Side-chain swaps in a minibinder for a DUF2867 protein

The target, a DUF2867 domain-containing protein from Hyphomicrobiales: MLSGTVHEIALALPHPAFPEADWGDTFEMRTNRHFDDAEHAARTIMNSLPAWASGLMDMRDRVVSPLGLKTGKAMMAAPDVECVGFFPVIAKSPDRILLGEDDRHLNFRVAVDLHADDQGQQVSLSTLVKRNNALGAGYLAVIIPFHKLIARAMLRSIR

The starting binder, 72 residues long: SPESRIYARMAIIYQLATSIYFAIKEIIDEIEDARNPDEEERRRKQAERAAKRARAEQFQWYLFLHLLELAQ

The binder lays two helices across a largely hydrophobic site. Its first helix runs along target Leu135, Tyr139, Phe146 and Leu149 toward a polar stretch from Glu101 to His105. Its second crosses target Phe86, Met57, Leu49 and Trp52. All structures and binding outcomes here are computed, not measured. Each round swaps binder residues in the reference, the best design so far.

Is p.Thr18Val/p.Phe59Met likely to make the binder stickier?

Prediction: Yes, likely stickier. Binder Val18 gives up threonine's hydrogen bond to target Tyr139 and only grazes the ring. Met59, like the phenylalanine before it, rests against target Phe86 and Phe87. A flexible chain may fit those rings more comfortably, but the contacts show no clear gain. This becomes the reference.

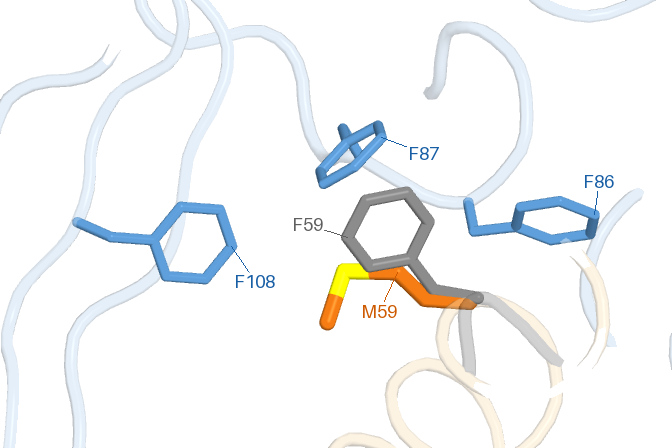
Binder p.Phe59Met beside target Phe86, Phe87 and Phe108, with the old side chain gray, the new one orange and target residues blue. Only one of the repeated predictions is pictured each time, with dashes for its possible hydrogen bonds; some don't hold up in repeat predictions, and the text doesn't count them.

What does p.Tyr7Trp/p.Arg55Gln do to complex formation?

Prediction: It is strongly disfavoured. The variant has no reliable pose. In the reference, binder Tyr7 touches target Leu149, while Arg55 lies against target Pro88 and forms a salt bridge with Glu101. Neutral glutamine cannot supply that charge pairing, though the bulkier tryptophan may also cost something.

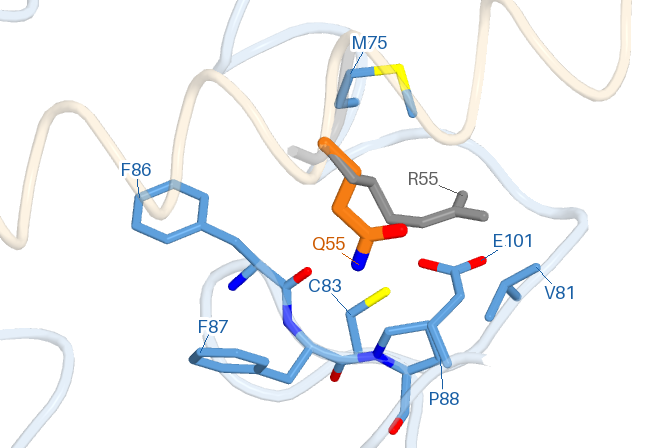
Binder p.Arg55Gln, laid onto the earlier design's pose, near target Phe86, Pro88 and Glu101.

Does the binder bind better with p.Tyr14Asp/p.Gln58Trp?

Prediction: No, far worse. No dependable pose emerges. Aspartate puts a charge where binder Tyr14 meets hydrophobic target Phe146 and Ile150. Tryptophan may crowd the spot where binder Gln58 fits against target Gly72 and Phe86 and hydrogen-bonds to Arg60.

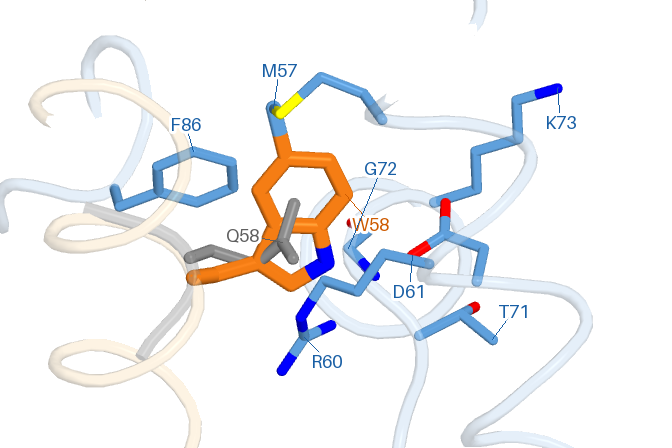
Binder p.Gln58Trp near target Arg60, Gly72 and Phe86.

Should I prioritize p.Glu57Arg/p.Leu63Glu?

Prediction: No, binding is expected to fall. Binder position 57 loses its salt bridge to target Arg60 and now carries the same charge. Binder Glu63 still touches target Ile150, but sets a charge against a greasy side chain. Elsewhere, the salt bridge from binder Glu32 to target Arg104 disappears.

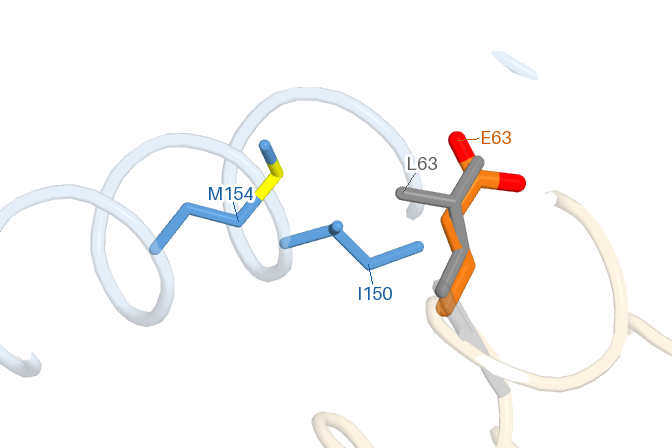
Binder p.Leu63Glu beside target Ile150 and Met154.

How does p.Leu63Trp/p.Glu69Asp change binding?

Prediction: It erodes binding sharply. Binder Trp63 keeps target Ile150 and reaches Phe87. Binder Asp69 stays against target Pro50 and Trp52 and adds a hydrogen bond to the latter. These richer contacts do not explain the drop.

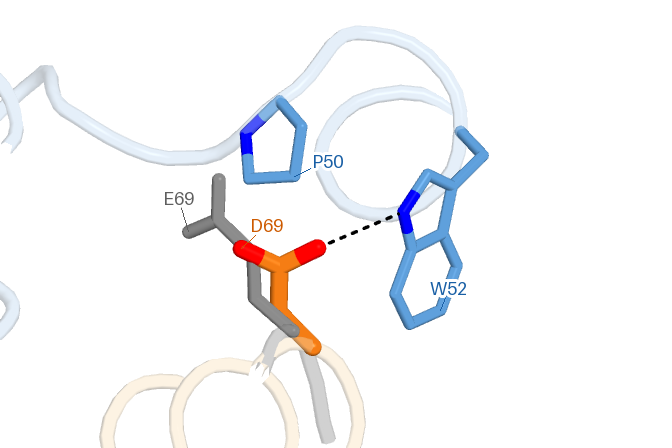
Binder p.Glu69Asp beside target Pro50 and Trp52.

Is p.Tyr14Trp/p.Gln58Met likely to give a stickier binder?

Prediction: No, likely less sticky. Binder Trp14 adds a contact with target Ile143, and Met58 spreads onto target Met57 and Met75. However, glutamine's hydrogen bond to target Arg60 goes, as does binder Glu32's salt bridge to Arg104. The extra packing may not repay those losses.

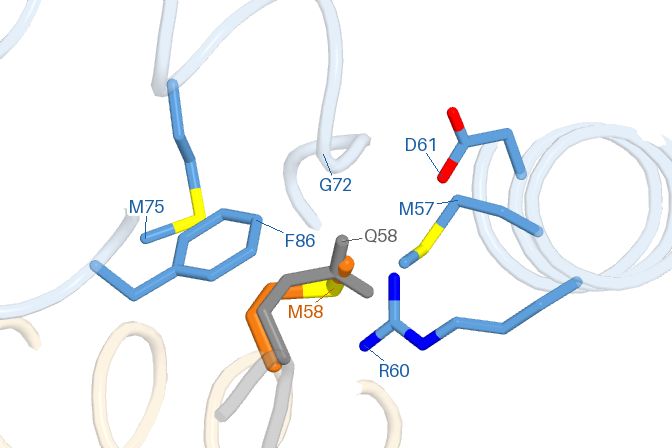
Binder p.Gln58Met among target Met57, Arg60, Gly72, Met75 and Phe86.

How does complex formation respond to p.Leu68Phe/p.Glu69Tyr?

Prediction: It is heavily disfavoured. The pose becomes uncertain. In the reference, binder Leu68 just brushes target Trp52, and Glu69 sits against Pro50 and Trp52. Two aromatic rings may be too much for this edge of the site.

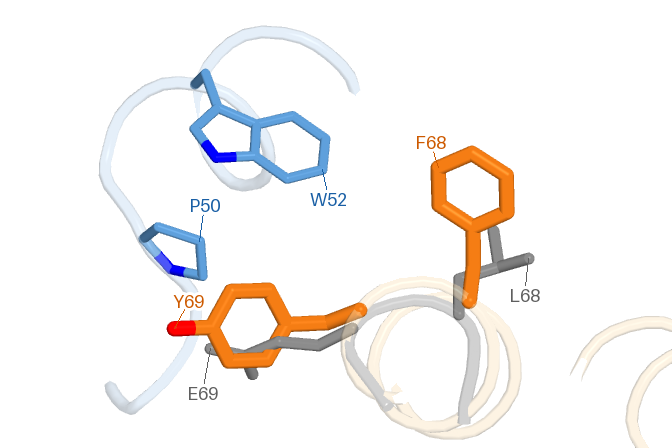
Binder p.Leu68Phe/p.Glu69Tyr near target Pro50 and Trp52.

Is binding better with p.Lys25Gln/p.Leu63Asn?

Prediction: Yes, better. Binder Gln25 replaces a salt bridge to target Asp103 with a hydrogen bond and stays against His105, which binder Tyr21 now touches too. Binder Asn63 keeps leucine's contact with target Ile150. After glutamate and tryptophan, this hints that position 63 suits something compact and uncharged, though each came with a second swap. Both changes join the reference.

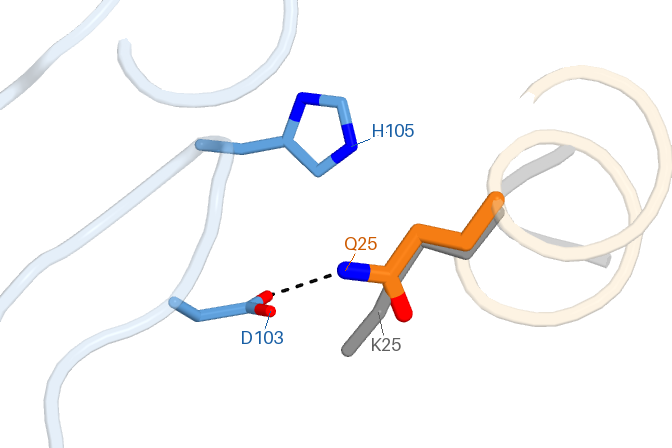
Binder p.Lys25Gln beside target Asp103 and His105.

Does p.Arg55Tyr/p.Gln72Trp deserve priority?

Prediction: No, expected binding falls steeply. Binder Tyr55 hydrogen-bonds to the target backbone from Gly85 to Phe87, but abandons Pro88 and the Glu101 salt bridge. Binder Trp72 leans on target Trp52, which glutamine hardly reaches. The new contacts seem a poor substitute for arginine's charge pair.

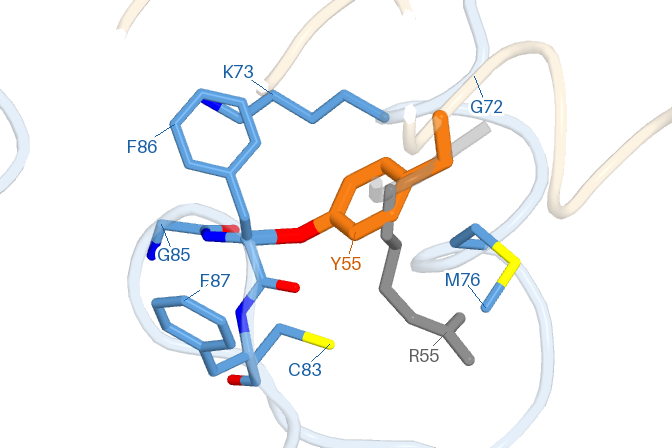
Binder p.Arg55Tyr near target Gly72, Met76, Gly85, Phe86 and Phe87.

What is the effect of p.Arg55Asn/p.Leu67Met on binding?

Prediction: It weakens binding greatly. No trustworthy pose is found. Short, neutral asparagine cannot reproduce arginine's bridge to target Glu101. Methionine might also disturb the fit that binder Leu67 has with target Leu149 and Ile150.

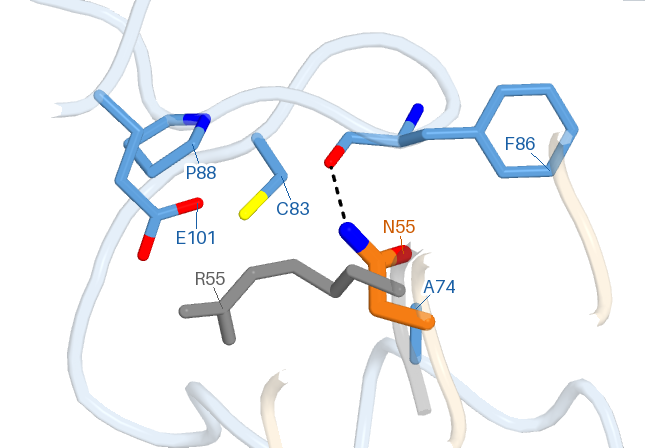
Binder p.Arg55Asn near target Phe86, Pro88 and Glu101.

Is the binder likely to be stickier with p.Leu67Phe/p.Leu70Ile?

Prediction: No, likely much less sticky. Binder Phe67 leaves target Leu149 and Ile150 for Phe146. Binder Ile70 meets target Leu149 more fully and adds Ala153, but nearby His66 loses target Ala153 and Met154. The new shapes may unseat this end of the helix.

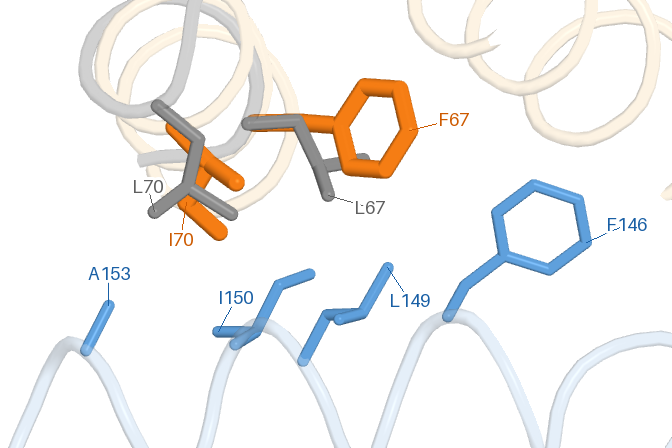
Binder p.Leu67Phe/p.Leu70Ile beside target Phe146, Leu149, Ile150 and Ala153.

Does p.Ala17Glu/p.Lys52Gln favour complex formation?

Prediction: No, it strongly disfavours it. Binder Glu17 presses a charge against target Val142, in a hydrophobic patch that alanine only skims. Binder Gln52 keeps lysine's contacts with target Glu101 and the Asp102 backbone, but offers these acidic residues no positive charge. Either change could be responsible.

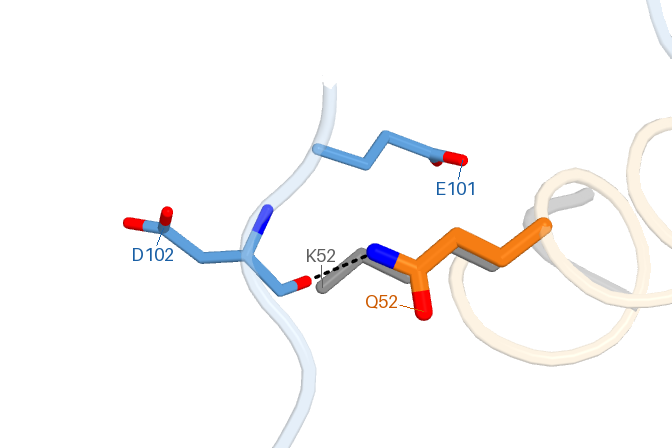
Binder p.Lys52Gln beside target Glu101 and Asp102.

Does the binder hold the target better with p.Tyr7Gln/p.Lys52Glu?

Prediction: No, much worse. The variant finds no convincing pose. Glutamine removes the ring that covers target Leu149, and binder Glu52 would face acidic target Glu101 and Asp102, where repulsion is plausible.

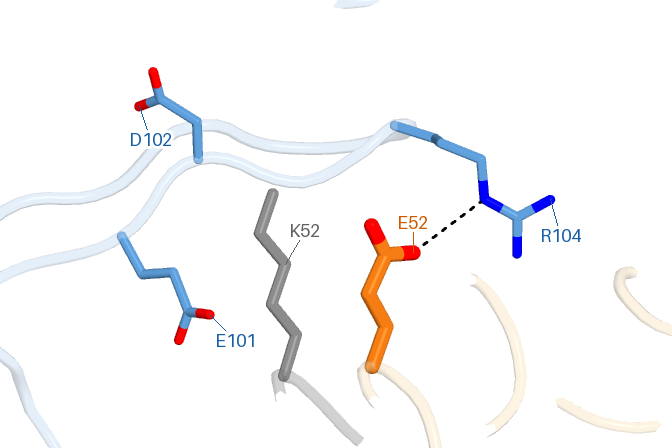
Binder p.Lys52Glu near target Glu101, Asp102 and Arg104.

Should I put p.Ala17Val/p.Tyr62Phe high on the list to make?

Prediction: Yes, binding is expected to rise. Binder Val17 turns alanine's faint touch into real packing with target Tyr139 and Val142. Binder Phe62 loses tyrosine's hydrogen bond to the target Ile45 backbone but stays among Met46, Leu49, Phe86 and Met154. Both sites are hydrophobic, so either swap may help. This is the new reference.

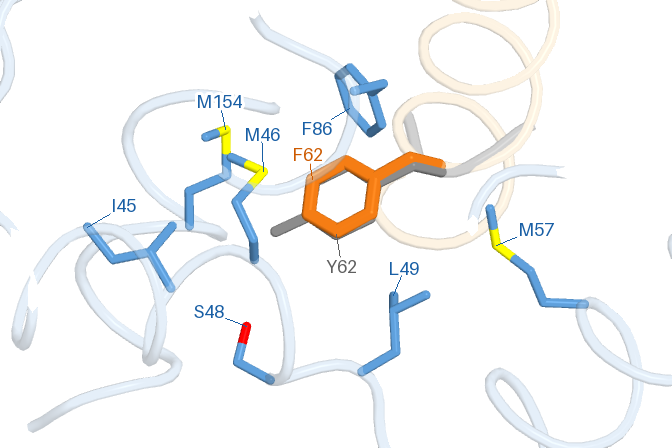
Binder p.Tyr62Phe among target Ile45, Met46, Leu49, Phe86 and Met154.

What happens to binding with p.Glu32Gln/p.Arg55Gln?

Prediction: It drops sharply. The pose is unreliable. Both swaps neutralize a salt bridge, from binder Glu32 to target Arg104 and from binder Arg55 to target Glu101. Every variant lacking Arg55 has fared badly, which suggests that it anchors the binder.

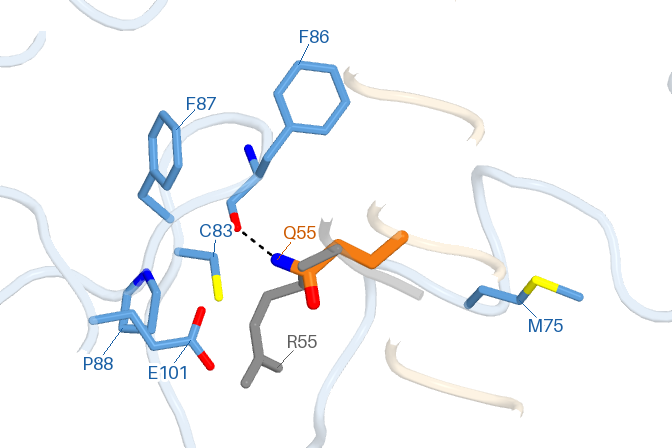
Binder p.Arg55Gln near target Phe86, Pro88 and Glu101.

Is p.Gln15His/p.Trp61Gln likely to add stickiness?

Prediction: No, likely about unchanged. Binder position 15 has no lasting target contact either way. Binder Gln61 only brushes target Met57 and Arg60, where tryptophan packs, so that ring seems dispensable. The reference stays.

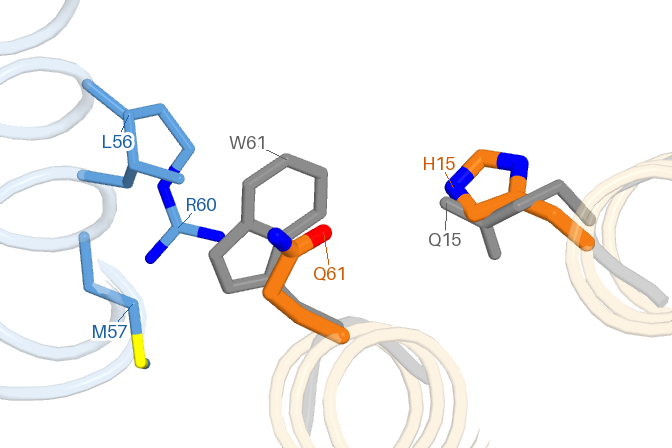
Binder p.Gln15His/p.Trp61Gln, with target Leu56, Met57 and Arg60.

How does p.Met10Phe/p.Leu70Ala affect complex formation?

Prediction: It is strongly disfavoured. Binder Phe10 keeps target Phe146 and Leu149 and adds Pro145, while Ala70 loses leucine's contact with target Leu149. Lost packing or an awkward ring could account for the drop.

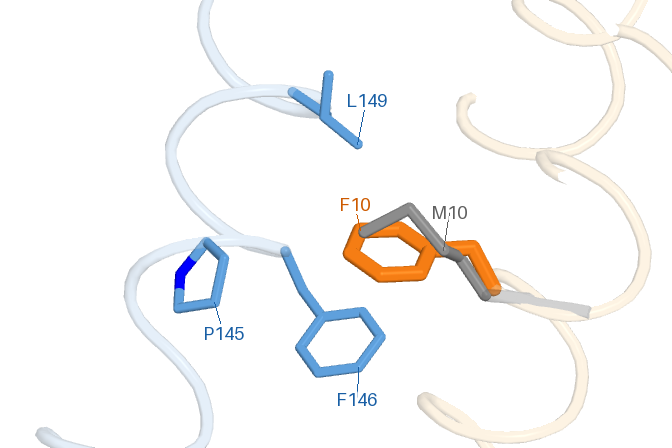
Binder p.Met10Phe beside target Pro145, Phe146 and Leu149.

The best design carries p.Ala17Val/p.Thr18Val/p.Lys25Gln/p.Phe59Met/p.Tyr62Phe/p.Leu63Asn. It is predicted to bind far better than the start, with a confidently modelled interface.

Its sequence: SPESRIYARMAIIYQLVVSIYFAIQEIIDEIEDARNPDEEERRRKQAERAAKRARAEQMQWFNFLHLLELAQ

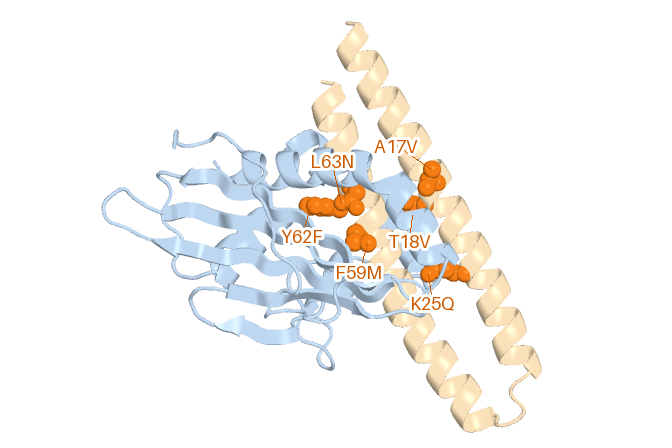
The final complex, with the target pale blue, the binder pale orange and side chains that differ from the start as orange spheres.

What does this target want? Swaps always came in pairs, so single positions are inferences, but the predictions favor closely fitting hydrophobic side chains. Binder Val17 and Val18 meet target Tyr139, Met59 meets Phe86 and Phe87, and Phe62 sits among Met46, Leu49 and Met154. Binder Tyr7, Met10, Tyr14, Leu67 and Leu70 are best kept over the target's Phe146 and Leu149 patch.

Among polar binder residues, the predictions favor positive Arg55 and Lys52 near target Glu101, and acidic Glu32 and Glu57 toward target Arg104 and Arg60 respectively. They also favor neutral Gln25, Gln58 and Asn63, and keeping Glu69 beside target Pro50. They argue against removing Arg55, placing acids at binder positions 14, 17, 52 or 63, and adding large rings merely to touch more of the target.